# Minibinder mutants against a Chromatiales carrier domain-containing protein

The target was a carrier domain-containing protein from Chromatiales.

Target sequence: MSEAADSVIFDDVRQTVISTLGLDVQSARLTADSPLLGALPELDSMGVVLLLTALEDHFDLVLSDDEIDSAWFETLGTLTLAIESRLPY

Starting minibinder: SIEEYKERLAELREELFDALEALEEAEEEGDRREARRMVRRLKELLRQSVNVIFPLFQEIRARGDEEAEAFLEKYILLIFYTRQAIRNAVQNN

This is the structural model for those sequences.
């Protein structure tokens, strides 16, 4: 299991993804290895904007365009680690 | 209802435009306190916007309603622009 699954924010990121993209109960089984970009039709250019906005609100972050990389959205785990690295603690 | 969501989004869009204009004016005047106040206002409006759009986003994409998709796309572009305005303001203040 990746280190992302052990992150204290993993469940928060997972729930934010689920709620923002309107994923059903089946998708509630997302794990750190679950692919996002390219695997979820809900996560298109509009979905990315909504997801980033929701994450910024939830974690009280301001993310610059320079920091944001498509690699963040490869899996739920990579997204979790990217957000965690931006937290002030 | 869908009409209730549309009415709420129209209200939020108006508030977003007003706050964005106020932020621009504050930055032009060098009023850092007012700029920070508008940033907080914009963040709150974005939070409310996402909460309203989320159920509508799913319904519209499921139905393939072309006019509703266009409305949603334009609003999401406004969200994108607002996020950039917030980022620029935070760096300047």
């Amino acid at each position: 299991m990746s280190e992302a699954a052990d992150s204290v924010i993993f469940d928060d990121v997972r729930q934010t993804v689920i709620s923002t993209l309107g994923l059903d109960v089946q998708s509630a089984r997302l794990t750190a290895d679950s692919p996002l970009l390219g695997a979820l039709p809900e996560l298109d250019s509009m979905g990315v904007v909504l997801l980033l906005t929701a994450l910024e609100d939830h974690f009280d972050l301001v993310l610059s365009d320079d920091e944001i990389d498509s690699a963040w959205f490869e899996t739920l785990g990579t997204l979790t680690l990217a957000i965690e690295s931006r937290l002030p603690y | 209802s869908i009409e209730e969501y549309k009415e709420r989004l129209a209200e939020l869009r108006e508030e977003l435009f007003d706050a964005l204009e106020a932020l621009e004016e504050a930055e032009e005047e060098g009023d850092r306190r007012e700029a920070r106040r508008m940033v907080r206002r914009l963040k709150e409006l974005l939070r409310q916007s996402v909460n309203v759009i989320f159920p509508l986003f799913q319904e519209i994409r499921a139905r393939g309603d072309e006019e509703a998709e266009a409305f949603l796309e334009k609003y999401i572009l406004l969200i994108f622009y607002t996020r950039q305005a917030i980022r620029n303001a935070v760096q300047n203040n």

All structures and binding effects here were computed rather than measured, so experiments might show something different.

## Helices 2 and 3, across the binding face

The first mutant, Ile53Ala, shortened a side chain on binder helix 2 that rested against the target's Leu50. The model found it about as likely to bind as the starting sequence, which remained the working design. Alanine only grazed Leu50, and a few other contacts disappeared, including a salt bridge from binder Arg61 to target Asp44. None of them seemed essential.

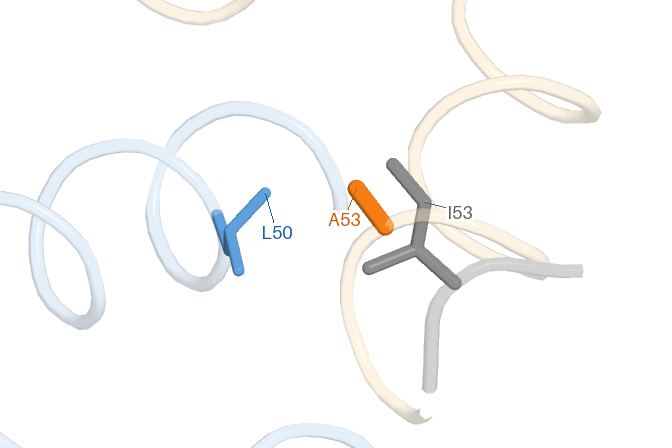
Binder mutation Ile53Ala beside target Leu50, with the old side chain in gray, the new one in orange and the target in blue. Dashes in these pictures mark polar contacts in a single prediction; the text goes by what most predictions agree on, which may be fewer bonds.

Arg83Lys changed a helix 3 arginine that lay against target Thr53 and formed a salt bridge with target Glu56. The mutation was predicted to destabilize the complex greatly and was dropped. The model could not place this binder with confidence. Since lysine is also positive, charge alone was probably not enough here.

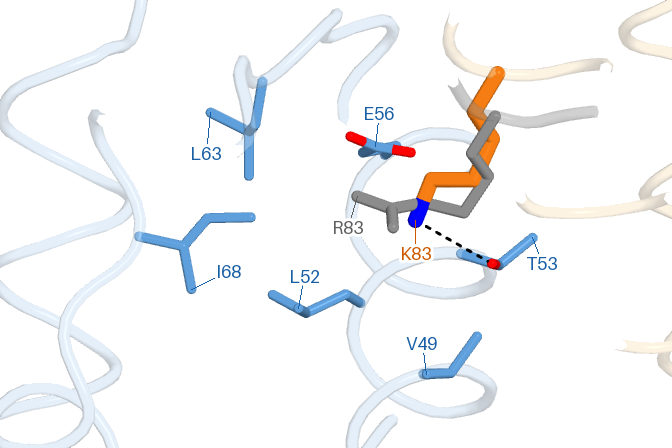
Arg83Lys on the binder, with target residues including Thr53, Glu56 and Leu63.

On helix 2, Arg61Val removed a side chain that touched target Glu42, hydrogen-bonded to the backbone of Pro41 and Glu42, and paired with Asp44. This mutant was far less likely to bind, by the model, and was set aside. No reliable bound structure emerged, but a short, nonpolar valine presumably could not replace arginine against this acidic loop.

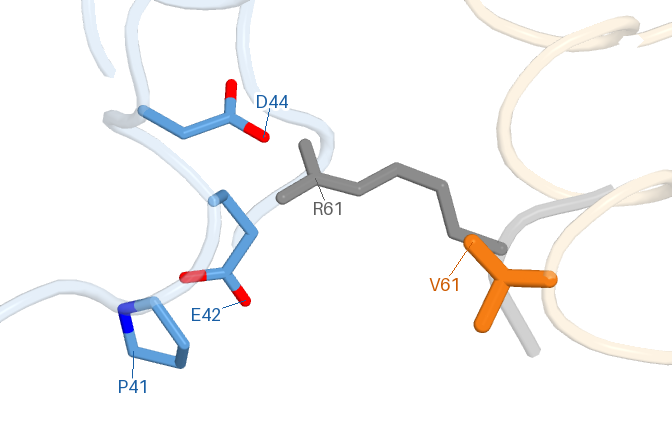
Arg61Val next to the target's Pro41, Glu42 and Asp44.

Ile76Tyr put an aromatic ring on helix 3, where isoleucine nestled among the target's Met46, Val49 and Leu50. A large destabilization was predicted, so isoleucine stayed. The binder's placement was too uncertain to read contacts from. Tyrosine may have been too bulky for this hydrophobic patch.

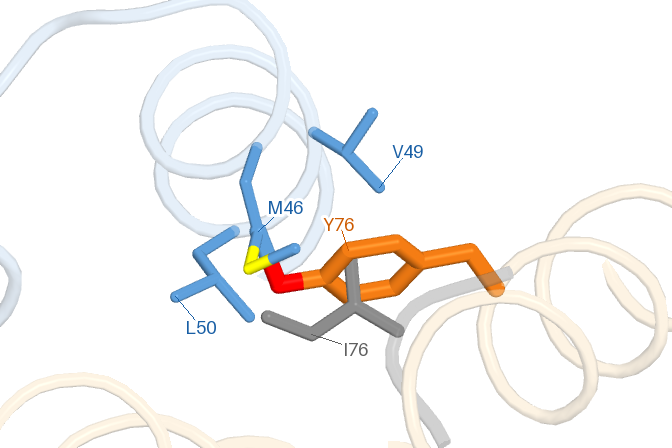
Ile76Tyr with target Met46, Val49 and Leu50.

In Phe54Thr, a small polar residue replaced a helix 2 ring that lay across target Ser19, Thr20, Leu21 and Gly22. The change was predicted to stabilize the complex greatly, and the mutant became the working design. Threonine sat against Thr20 and hydrogen-bonded to its backbone, while binder Arg47 gained a salt bridge to target Asp57. Backbone groups are often exposed where a helix gives way to a loop, as the target's does here, and they probably suited a hydroxyl better than a large ring.

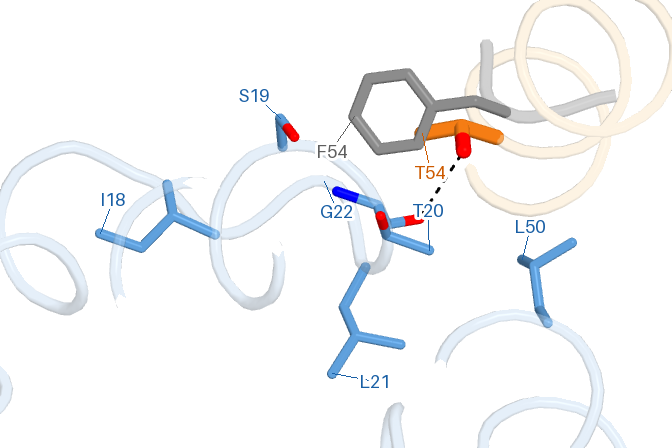
Phe54Thr alongside the target stretch from Ile18 to Gly22.

## The polar rim of the interface

Arg83Lys was tried again with Thr54 in place, the arginine still contacting target Thr53 and Glu56. By the model, binding became much less likely, and arginine was retained. Lysine kept the Glu56 salt bridge and hydrogen-bonded to Thr53, so the contacts did not readily explain the loss. Arginine's longer reach and broad guanidinium group may have mattered in both backgrounds.

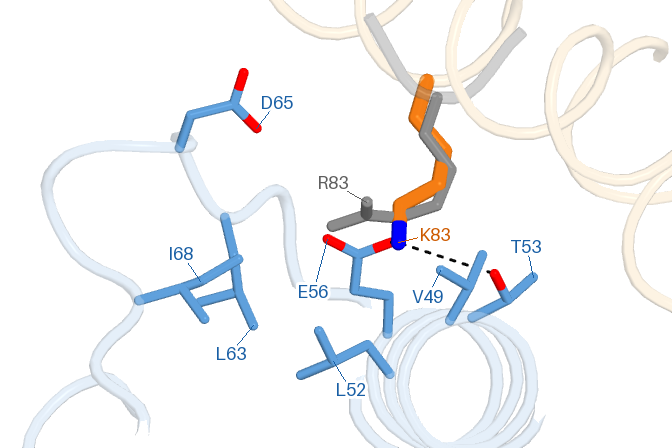
Arg83Lys among target residues including Thr53, Glu56 and Asp65.

Phe80Gly removed a helix 3 ring that had started out against target Val49 but now leaned on target Asp65. Predicted stability was about the same, and the mutation was not kept. Glycine made no lasting contact with the target, suggesting that the ring had contributed little beside the acidic residue.

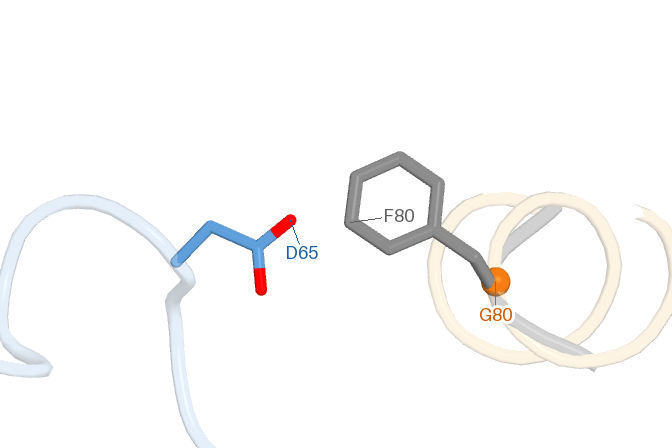
Phe80Gly near the target's Asp65.

The next mutant, Gln58His, altered a helix 2 residue that hydrogen-bonded to the backbone of target Leu21. It was neither more nor less likely to bind, by the model, and Gln58 stayed. Histidine lost that bond and only brushed target Glu42, so the bond was probably a minor contributor.

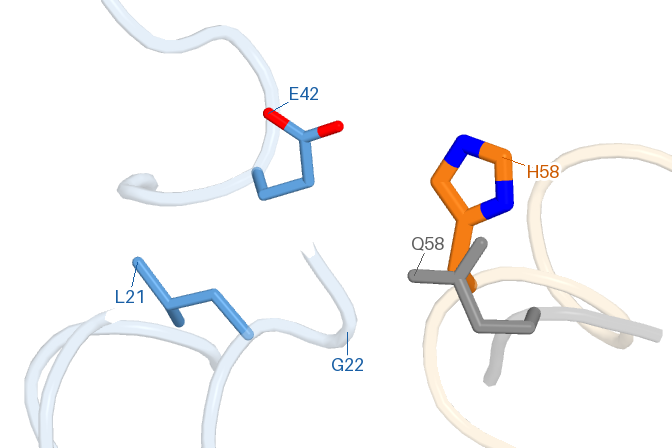
Gln58His with target Leu21, Gly22 and Glu42.

Lys43Val took the charge off a helix 2 residue that formed a salt bridge with target Asp60. The model predicted a much less stable complex, and the working design kept its lysine. There was no dependable bound structure to inspect. Loss of the charge pair was a plausible cause, although valine's low preference for helices could also have contributed.

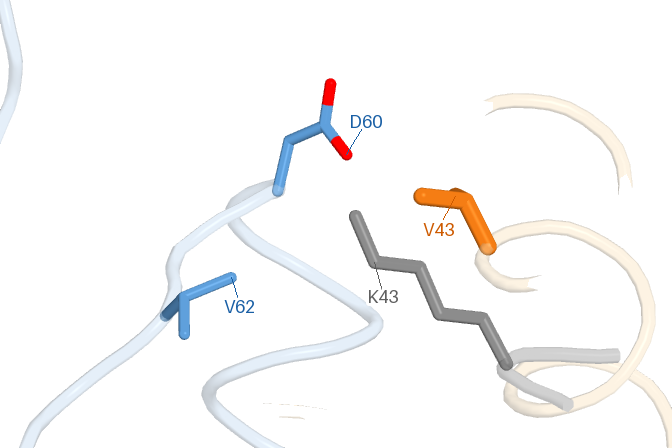
Lys43Val beside target Asp60 and Val62.

## The hydrophobic patch and the target's Thr20

Phe80Met exchanged the binder ring resting on target Asp65 for a flexible, nonpolar chain. This mutation was predicted to stabilize the complex and joined Thr54 in the working design. Methionine settled against target Val49, while binder Arg83 lost its contact with target Thr53. Simply removing the ring had made little difference in the glycine mutant, so the gain probably came from the new hydrophobic contact.

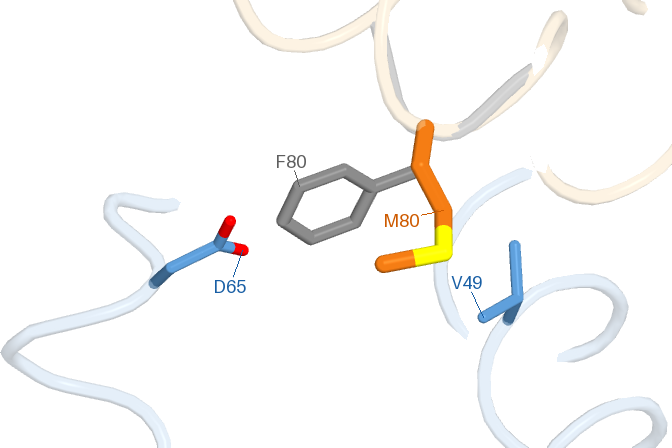
Phe80Met with the target's Val49 and Asp65.

Thr54Phe restored the original binder residue where threonine hydrogen-bonded to the backbone of target Thr20. The model rated the mutant far less likely to bind, so Thr54 was carried on. The ring covered target Thr20, Leu21 and Gly22 without that bond, and binder Gln58, Arg61 and Glu73 lost contacts with target Gly22, Glu42 and Met46, respectively. Its bulk may have disturbed the fit beyond its own site, in line with the earlier comparison of these two residues.

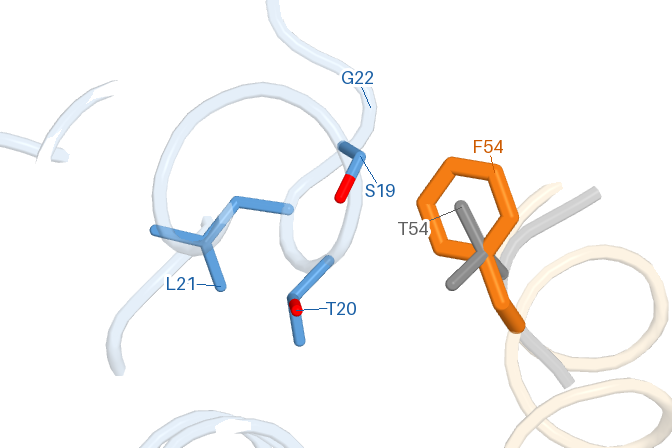
Thr54Phe beside target Ser19, Thr20, Leu21 and Gly22.

Glu73Gln neutralized a helix 3 side chain lying against target Met46. The predicted stability of the complex hardly moved, and glutamate was kept. Glutamine touched Met46 too, and binder Phe57 picked up a contact with target Glu42. The negative charge at this position appeared to be dispensable.

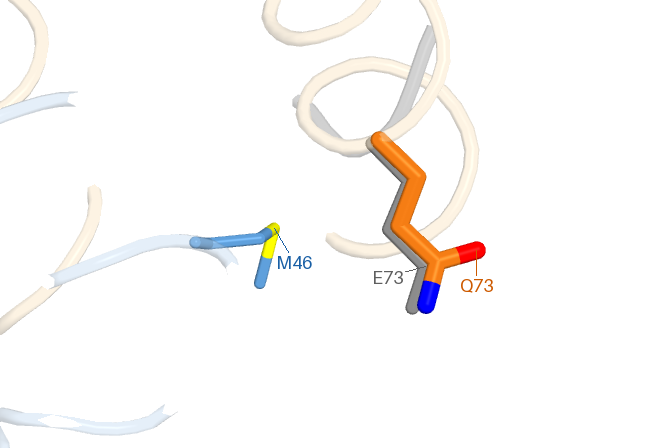
Glu73Gln next to target Met46.

Ile76Trp placed the largest aromatic side chain where the binder's isoleucine met target Met46, Val49 and Leu50. It was predicted to destabilize the complex severely and was not adopted. Tryptophan reached Met46 and Val49 but no longer Leu50. Binder Phe57 and Arg61 gained contacts with the target loop from Pro41 to Asp44, which apparently could not make up for a poorer fit in the patch.

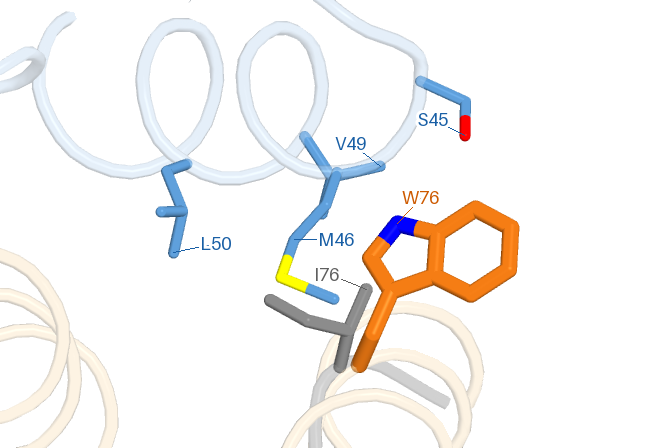
Ile76Trp with target Ser45, Met46, Val49 and Leu50.

Ile76Phe set a smaller ring against the same three target residues. By the model, this mutant was less likely to bind than the working design, though the loss was milder than with tryptophan, and Ile76 remained. Phenylalanine touched only Met46, while binder Arg61 gained a salt bridge to target Asp44. All three aromatic replacements had fared worse than isoleucine, suggesting that the patch favored a compact, branched shape over hydrophobic bulk.

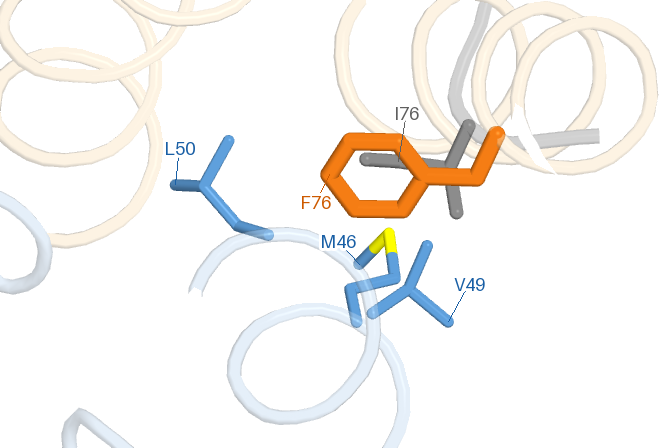
Ile76Phe facing target Met46, Val49 and Leu50.

## Helix 1, outside the contact surface

Glu21Asp shortened an acidic residue on binder helix 1 that had no persistent contact with the target. The likelihood of binding was essentially unchanged in the model, and the working design was left as it was. Aspartate made no regular contact either, as might be expected of a conservative change away from the interface.

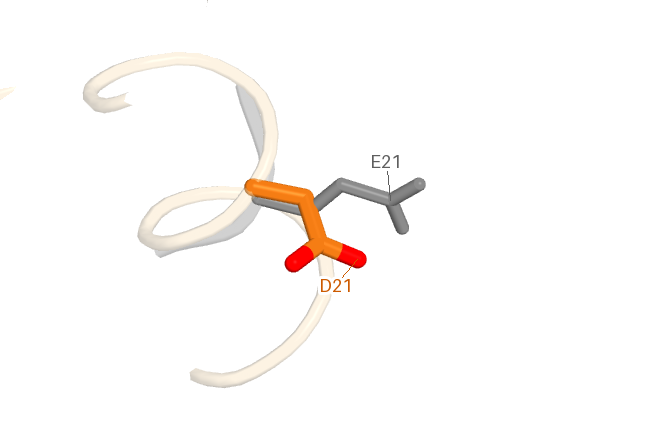
Glu21Asp on the binder, with no target residue near enough to be drawn.

## The target's Val62 loop and Leu50

Arg87Tyr replaced a helix 3 arginine that lay along target Val62, Leu63 and Ser64, hydrogen-bonded to the Leu63 backbone and paired with Asp65. The model predicted a more stable complex, and Tyr87 entered the working design. Tyrosine gave up both polar interactions but still covered the three loop residues. Binder Ile86 and Val90 gained contacts with target Val62, and binder Arg83 with target Glu56. The ring may have let this part of the helix sit more snugly against the loop.

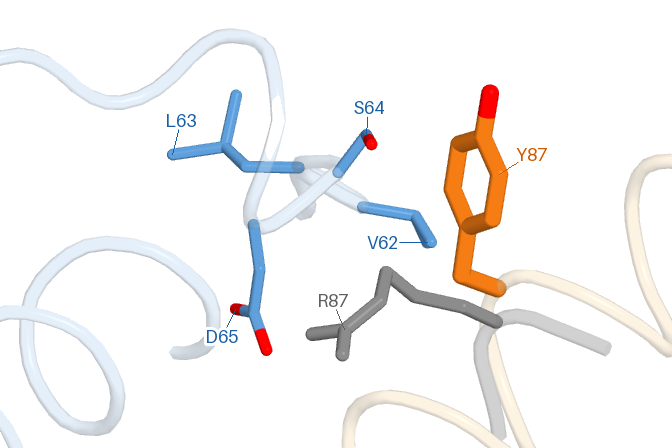
Arg87Tyr along target Val62, Leu63, Ser64 and Asp65.

Ile53Ala was revisited in this background, where the binder's isoleucine still rested on target Leu50. It was predicted neither to stabilize nor to destabilize the complex appreciably, so isoleucine was retained. Alanine scarcely reached Leu50, but binder Phe57 gained contacts with target Asp44 and Gly47, and binder Gln58 hydrogen-bonded to the backbone of target Ser19. These adjustments may have offset the smaller side chain.

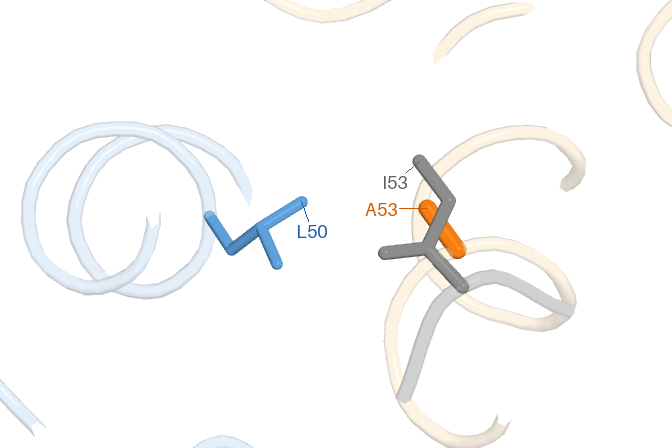
Ile53Ala beside the target's Leu50.

## The interface as a whole

The best design combined Phe54Thr, Phe80Met and Arg87Tyr. By the model, it was far more likely to bind than the starting minibinder, and its interface was predicted with confidence.

Best design: SIEEYKERLAELREELFDALEALEEAEEEGDRREARRMVRRLKELLRQSVNVITPLFQEIRARGDEEAEAFLEKYILLIMYTRQAIYNAVQNN

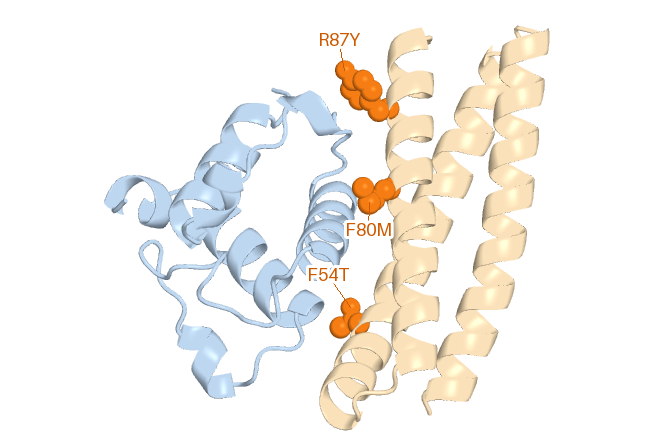
The whole final complex, with the target in pale blue, the binder in pale orange and the side chains that differ from the start as orange spheres.

The predictions favored a binder that laid nonpolar side chains from helices 2 and 3 over the target's Met46, Val49, Leu50 and Thr53. Binder position 76 did best with a compact isoleucine, and position 80 with a methionine able to reach target Val49. To one side, the target's Thr20 suited a small hydrogen-bonding threonine at binder position 54. At the target's Val62 loop, tyrosine was preferred to arginine at binder position 87, with Ile86 and Val90 alongside.

Around this core, the model favored long, positive side chains facing the target's acidic residues: binder Lys43 at Asp60, Arg61 at Glu42, and Arg83 at Glu56 and Asp65. The binder changes to avoid, by these predictions, were aromatic rings at 76, phenylalanine at 54, valine at 43 or 61, and even lysine at 83. Binder positions 21, 53, 58 and 73 each tolerated the one substitution tried there and looked more open to variation.